The target is a bacterial bleomycin resistance protein.

Target sequence: MSPPTLVPELLVKSVAASTHFWCELCGFEVLYDRPEEGFAYLTSGDAHVMLEQIGVGRNWITGRLRPPLGRGVNFQIAVPSITPIVESLRTAGWSLFMQPETKWYRTGDGEAGVEQFLVTDPDGYLIRFQSSLGHRPAN

Starting nanobody, numbered sequentially along its chain: EVQLVESGGGLVQPGGSLRLSCAASGGSDDYYGWGWFRQAPGKEREFVAAIILDLDTKAYADSVKGRFTISADNSKNTAYLQMNSLKPEDTAVYYCAKQQYYGKRDWGQGTLVTVSS

Here is the predicted structure of the unmutated complex.
Amino acid sequence: MSPPTLVPELLVKSVAASTHFWCELCGFEVLYDRPEEGFAYLTSGDAHVMLEQIGVGRNWITGRLRPPLGRGVNFQIAVPSITPIVESLRTAGWSLFMQPETKWYRTGDGEAGVEQFLVTDPDGYLIRFQSSLGHRPAN
Amino acid sequence: EVQLVESGGGLVQPGGSLRLSCAASGGSDDYYGWGWFRQAPGKEREFVAAIILDLDTKAYADSVKGRFTISADNSKNTAYLQMNSLKPEDTAVYYCAKQQYYGKRDWGQGTLVTVSS
Repeated sequence: MSPPTLVPELLVKSVAASTHFWCELCGFEVLYDRPEEGFAYLTSGDAHVMLEQIGVGRNWITGRLRPPLGRGVNFQIAVPSITPIVESLRTAGWSLFMQPETKWYRTGDGEAGVEQFLVTDPDGYLIRFQSSLGHRPAN
Repeated sequence: EVQLVESGGGLVQPGGSLRLSCAASGGSDDYYGWGWFRQAPGKEREFVAAIILDLDTKAYADSVKGRFTISADNSKNTAYLQMNSLKPEDTAVYYCAKQQYYGKRDWGQGTLVTVSS
């Protein structure tokens, strides 16, 4: 099984803290890791994310780091449903960047629904989790 | 171009303390942090601690958390590693590094720490 053509690598302050966020709160799983190198490879369906702890291994850093990390980038991740993720984050007391929103778009003879929210990880990387709500007849 | 000189190594009893220093001279100021690494006989070099200057953040290997503290004095272009509660498994040659952009590091020559009764 080959990895996706594009896999982001996030430089993080703590792989353990990031793994908790991505796995325990957002439903990802560790496909493999190299703890001694400060590295973890995470997956959720077809979404793949690498975590690299700053200062441990070779870090591809192109300029001064200032929190929040990842300024100007966000990651849209399609999931079967955003509801379990929102529930986990709220139960953990994790603030959302943008509350869930629902939008129905006209698609010919009906409408297609989309639900999404935004959250930042422990280092400030912005994630947009999005799911399809399916189709409904036009009013 | 940049030169890093470690000092403060030596022989210490288990439970003891040492403070390592790493003084830098020459070279560019274009770096994001400092690191300490160590290499025991017959093993590969391993990560010990890092300080990321712009983020005011420190990272430690699990084996040294709570016992070692990395710090830096930018006015002296020097990094430090305070090592407390030393164990025989901490015996190694300790290397400091300047963490440069684009995956580059400058390394010192190392200082030997031996923890033995």

All structures and binding effects here are computational predictions, and none was measured in an experiment.

## Trial 1

How do the binder mutations L55→E, T57→R and Y101→I alter the interaction with the target?

The predicted interaction is greatly diminished, so the starting design remains the baseline. In that design, CDR2's L55 rests against target L65 and P67, T57 meets target K13, and CDR3's Y101 covers target I61, G63 and R64. The variant cannot be placed reliably. Plausible costs are a charge on a hydrophobic patch, an arginine beside a lysine and a lost ring.

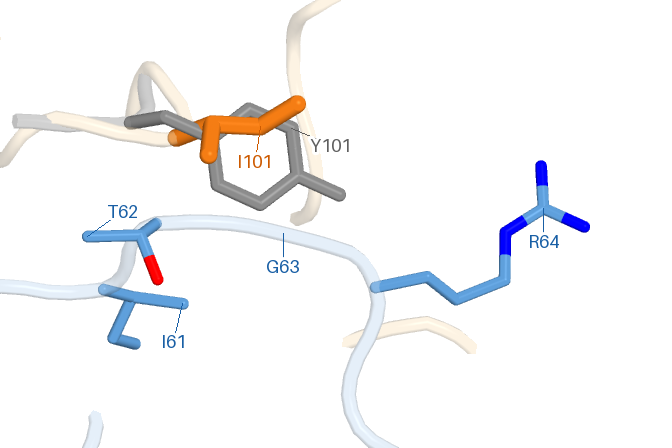
Y101→I is laid onto the baseline pose near target I61, T62, G63 and R64, with the old side chain gray, the new one orange and target residues blue. Throughout, dashed lines are the polar contacts of just the one model drawn; the description keeps to bonds found in a majority of the models.

## Trial 2

Is a variant with I52→M and Y102→Q worth synthesizing for tighter binding?

No, it is predicted to bind worse. Binder M52 touches target I54 just as isoleucine does. Binder Q102, however, only grazes the target, losing tyrosine's packing against target T62 and its backbone hydrogen bond with target I61. That loss is the likelier cause, though the mutations are not tested separately.

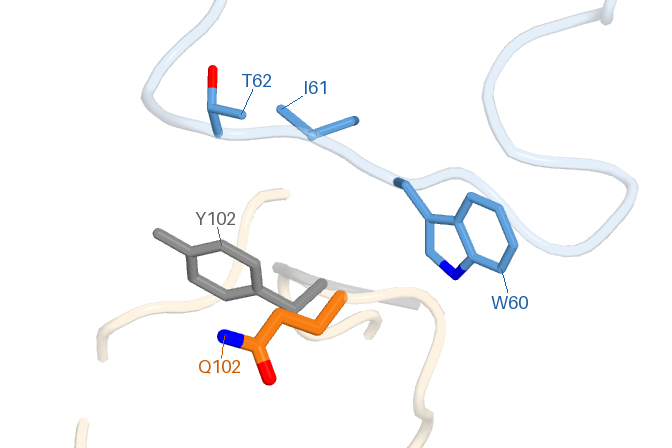
Y102→Q is shown with target W60, I61 and T62.

## Trial 3

What do Y101→A and G103→W do to affinity for the target?

They lower predicted affinity sharply, and no dependable pose emerges. Alanine removes the ring that lies over target I61, G63 and R64. Binder G103 pairs backbone to backbone with target N59, a close approach that a bulky tryptophan may obstruct.

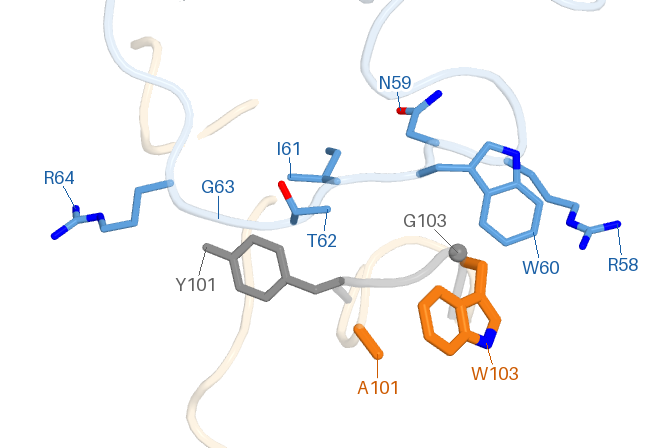
G103→W and Y101→A appear beside the target stretch from R58 to R64.

## Trial 4

Do I52→Y, D54→Q and G103→Q affect how the nanobody binds?

They seem to: modelled binding weakens greatly. In the baseline, binder D54 forms a salt bridge with target R64, which neutral glutamine cannot reproduce. The larger side chains at binder positions 52 and 103 might also fit poorly near target I54 and N59, but the variant's position is too uncertain to tell.

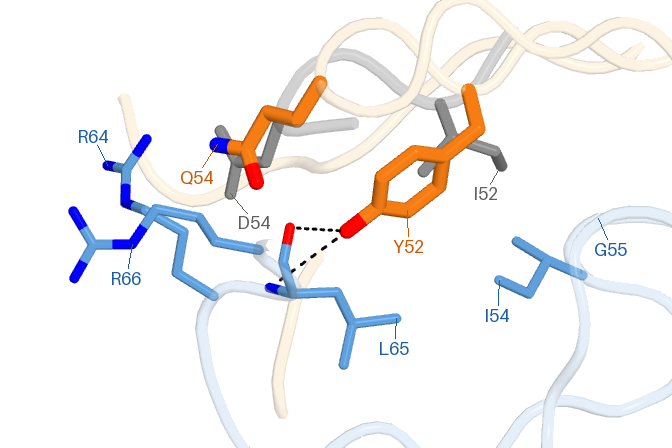
I52→Y and D54→Q are drawn with target I54, G55, R64, L65 and R66.

## Trial 5

How does the interaction change with L55→W and Y102→H?

It is predicted to diminish. Binder W55 keeps leucine's contact with target P67 and reaches target I54 and L69, but leaves target L65. Binder H102 retains the backbone bond with target I61 while losing the packing on target T62. Binder Q99 also gains packing against target G55. The new contacts apparently do not make up for those lost.

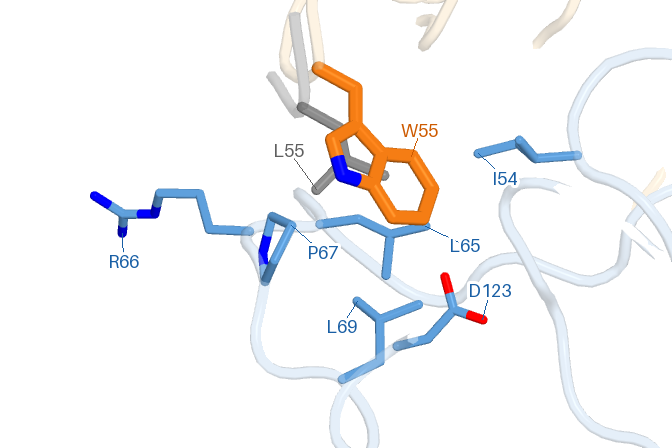
L55→W is shown among target I54, L65, P67 and L69.

## Trial 6

Would L55→F with A59→K be worth making to tighten binding?

No, it is expected to bind far worse, and its contacts cannot be assigned with confidence. Phenylalanine is hydrophobic, but may fit target L65 and P67 less well than leucine. Binder A59 just brushes target Q53 and I54, where a long, charged lysine could be hard to accommodate.

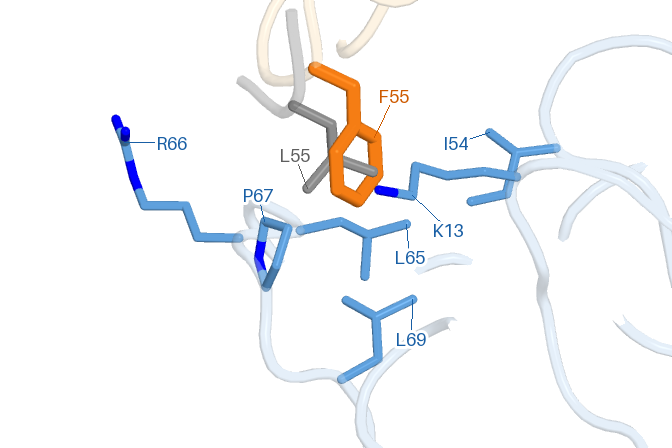
L55→F appears with target K13, I54, L65, P67 and L69.

## Trial 7

What happens to affinity with L55→P and R105→G?

Computed affinity falls steeply, leaving no trustworthy pose. Binder R105 donates hydrogen bonds to the backbone of target V56 and G57, and glycine has no side chain to do so. Proline may bend CDR2 as well as giving up leucine's reach toward target L65 and P67.

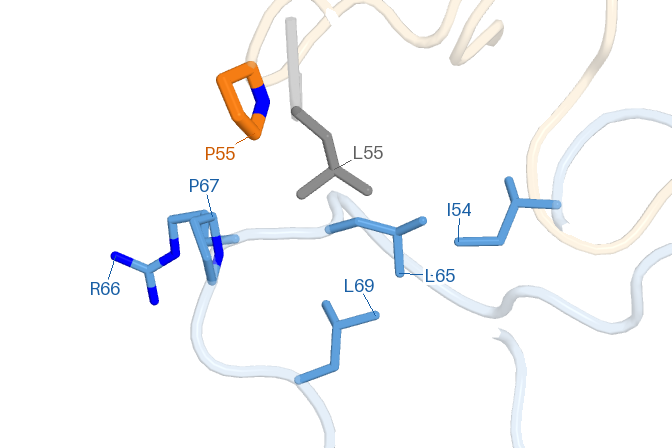
L55→P is overlaid on the baseline pose beside target I54, L65, P67 and L69.

## Trial 8

Do A50→G, Y101→V and Y102→H make a difference to binding?

Apparently so: predicted binding is much weaker. The variant has no clear placement, but each mutation shrinks a side chain used in packing: A50 against target G55, Y101 against target I61, G63 and R64, and Y102 against target T62. Together they probably leave the interface underfilled.

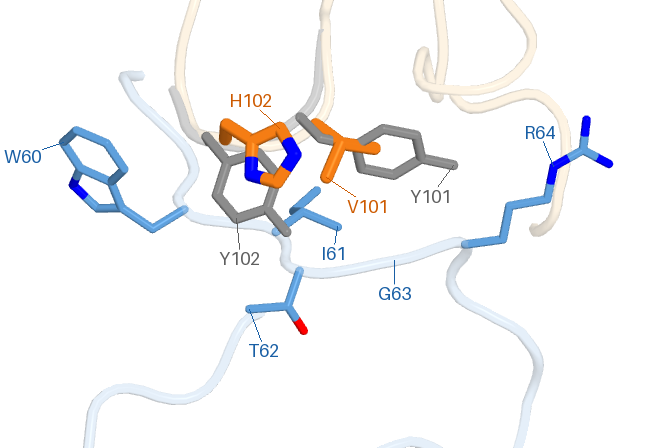
Y101→V and Y102→H are shown along target W60 to R64.

## Trial 9

How do A50→N and D54→W alter the interaction?

The modelled interaction is greatly diminished, with no reliable structure to inspect. Tryptophan cannot replace binder D54's salt bridge with target R64. Binder A50 sits against target G55, and because glycine lets a partner come close to its backbone, there may be little room for asparagine.

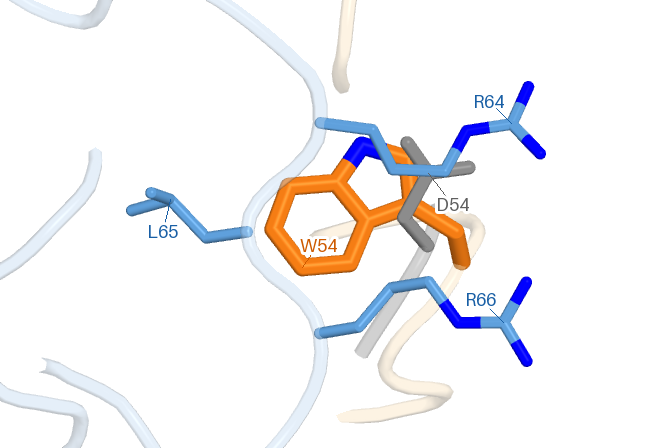
D54→W is drawn beside target R64, L65 and R66.

## Trial 10

Is the variant with Q99→N and Y101→F worth synthesizing for tighter binding?

Yes, likely so: it is predicted to bind better and becomes the baseline. Binder F101 keeps tyrosine's contacts with target I61, G63 and R64 and adds target T62, suggesting that the ring suffices without its hydroxyl. The shorter binder N99 loses glutamine's hydrogen bond to the backbone of target G55.

Meanwhile, the backbones of binder D29 and Y31 in CDR1 gain hydrogen bonds to target R64. The benefit may come from this resettling, and neither mutation can be credited alone.

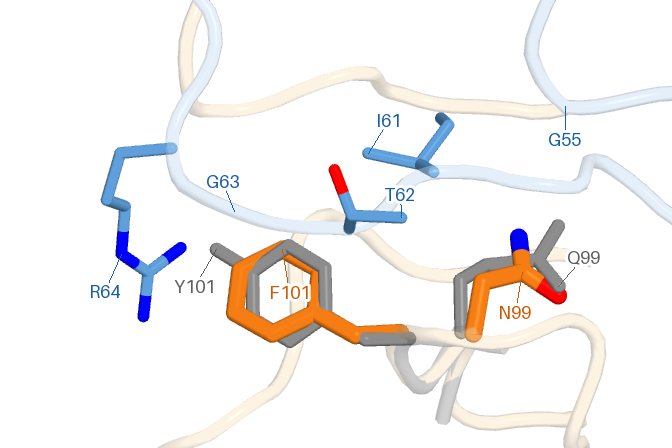
Y101→F and Q99→N appear with target G55 and I61 to R64.

## Trial 11

What do D54→R and L55→A do to the affinity of this new baseline?

They are predicted to lower it greatly. Baseline D54 pairs with target R64 and hydrogen bonds to the backbone of target L65, while binder L55 touches target K13, L65 and P67. The variant's pose is unresolved, but arginine would bring like charges together, and alanine would remove much of the packing.

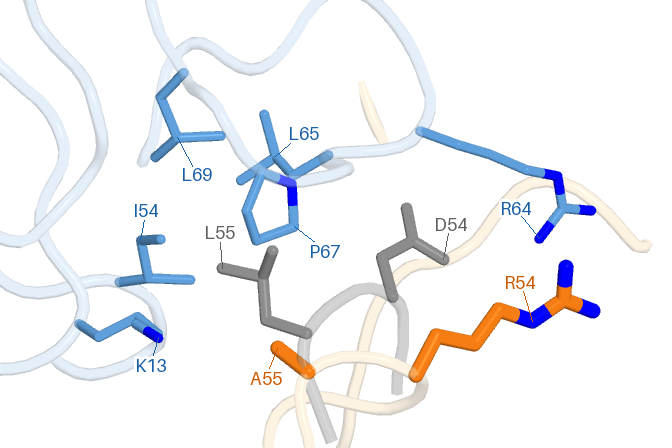
L55→A and D54→R are shown with target K13, R64, L65 and P67.

## Trial 12

Is binding affected by D29→Q and R105→D?

It seems to be: computed binding weakens severely, and the variant cannot be positioned with confidence. Binder D29 bonds to target R64 through its backbone, which glutamine could in principle also do. Suspicion therefore falls more on binder position 105, where aspartate cannot donate arginine's hydrogen bond to the backbone of target G57.

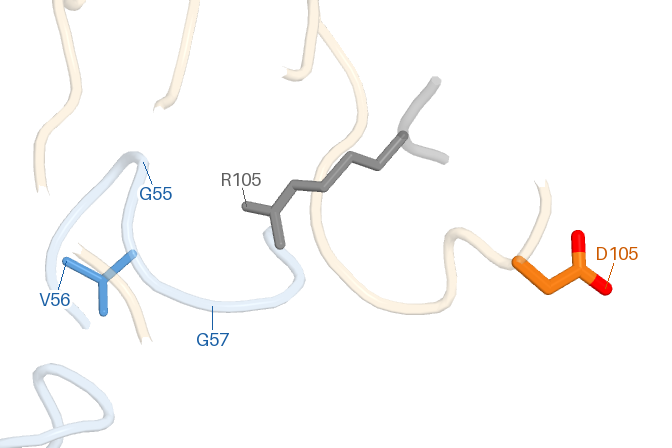
R105→D is laid onto the baseline pose near target G55, V56 and G57.

## Trial 13

How do F101→E and G103→L change the interaction?

The predicted interaction is much diminished, and the new contacts are uncertain. Glutamate might seem a partner for target R64, but it replaces a ring spread across target I61 to R64. Leucine may also disturb binder position 103's backbone bond with target N59 while offering no polar group in return.

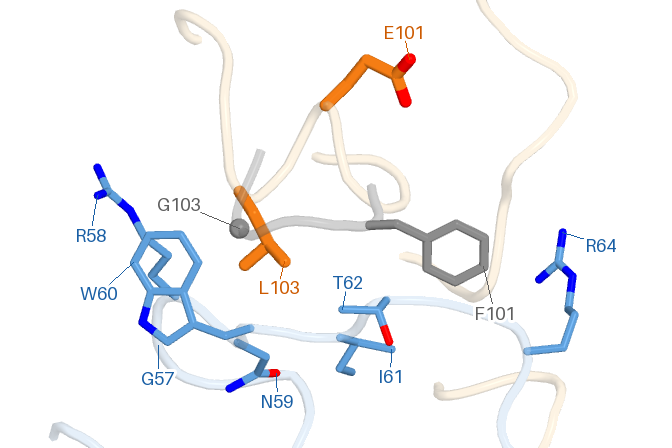
F101→E and G103→L are overlaid on the baseline pose with target G57 to T62 and R64.

## Trial 14

Does a variant with Y32→E and A50→S merit synthesis as a tighter binder?

No, it is predicted to bind far worse. Binder Y32 lies against target I54, N59 and I61 and hydrogen bonds to that asparagine. Glutamate keeps only target I61 of these, turning to touch target R64 and bond with the backbone of target R64 and L65. Binder S50 retains alanine's contact with target G55 and adds a hydrogen bond to its backbone.

Elsewhere, binder Y31 loses its bond to target R64, and binder D54 loses its hold on target L65. The new polar contacts seem a poor trade for the aromatic packing and these neighbouring interactions.

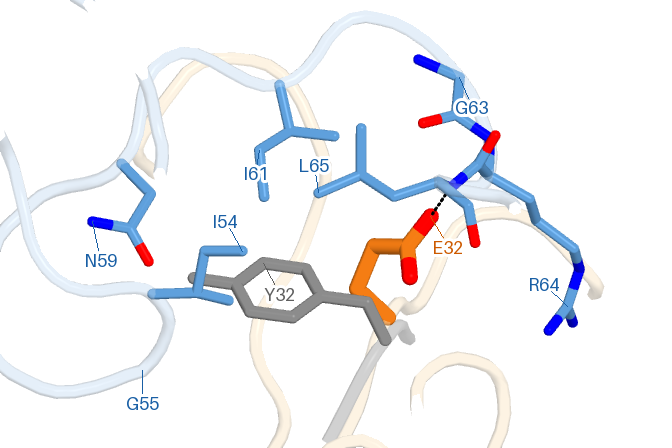
Y32→E is shown with target I54, N59, I61, R64 and L65.

## Trial 15

What do Y32→F, Q100→G and G103→N do to affinity?

They raise predicted affinity, and all three are kept. Binder F32 still rests on target N59 and I61, though it gives up tyrosine's hydrogen bond and the contact with target I54. Binder G100 only skims target N59, and the glutamine it replaces has no steady contact, so contacts say little about its role.

Binder N103 preserves the backbone pairing with target N59, adds a hydrogen bond to that backbone and leans on target W60. Binder N99 now packs against and bonds to target N59, and binder A59 meets target Q53. This richer network may explain the gain, which belongs to the mutations as a group.

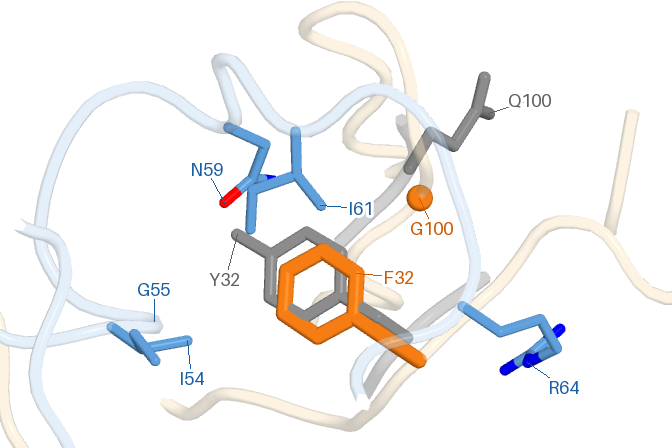
Y32→F and Q100→G appear with target I54, G55, N59, I61 and R64.

## What the target wants

The best design carries Y32→F, Q99→N, Q100→G, Y101→F and G103→N. It is predicted to bind far better than the start, with moderate confidence in its modelled interface.

Final sequence: EVQLVESGGGLVQPGGSLRLSCAASGGSDDYFGWGWFRQAPGKEREFVAAIILDLDTKAYADSVKGRFTISADNSKNTAYLQMNSLKPEDTAVYYCAKNGFYNKRDWGQGTLVTVSS

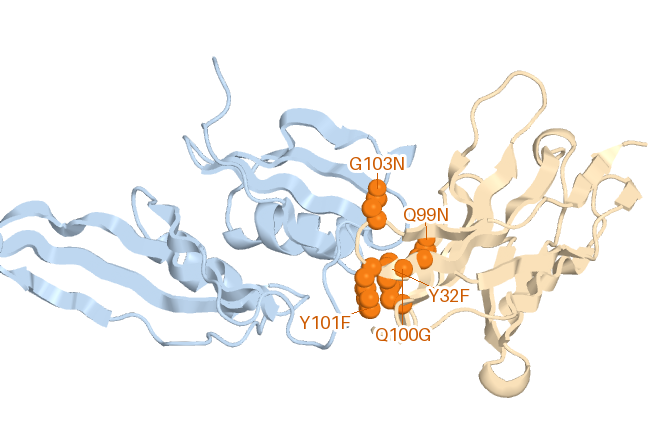
The final complex shows the target in pale blue and the binder in pale orange, with side chains that differ from the start as orange spheres.

The predictions favor a binder that follows the target loop from G55 to L69, combining aromatic packing with hydrogen bonds to its backbone. Rings are preferred at binder positions 32, 101 and 102, with phenylalanine serving at the first two and tyrosine at the third. Around target N59, the favored combination has asparagines at binder positions 99 and 103, along with binder R105, which also reaches the backbone of target G57.

In CDR2, the predictions favor a small A50 against target G55, I52 against target I54, an acidic D54 opposite target R64, and L55 on the hydrophobic patch of target L65, P67 and L69.

They disfavor variants that remove those rings, lose the charge at binder 54 or 105, replace binder L55, or put tryptophan, leucine or glutamine at binder 103. Since every trial combines mutations, each preference at a single position remains an inference.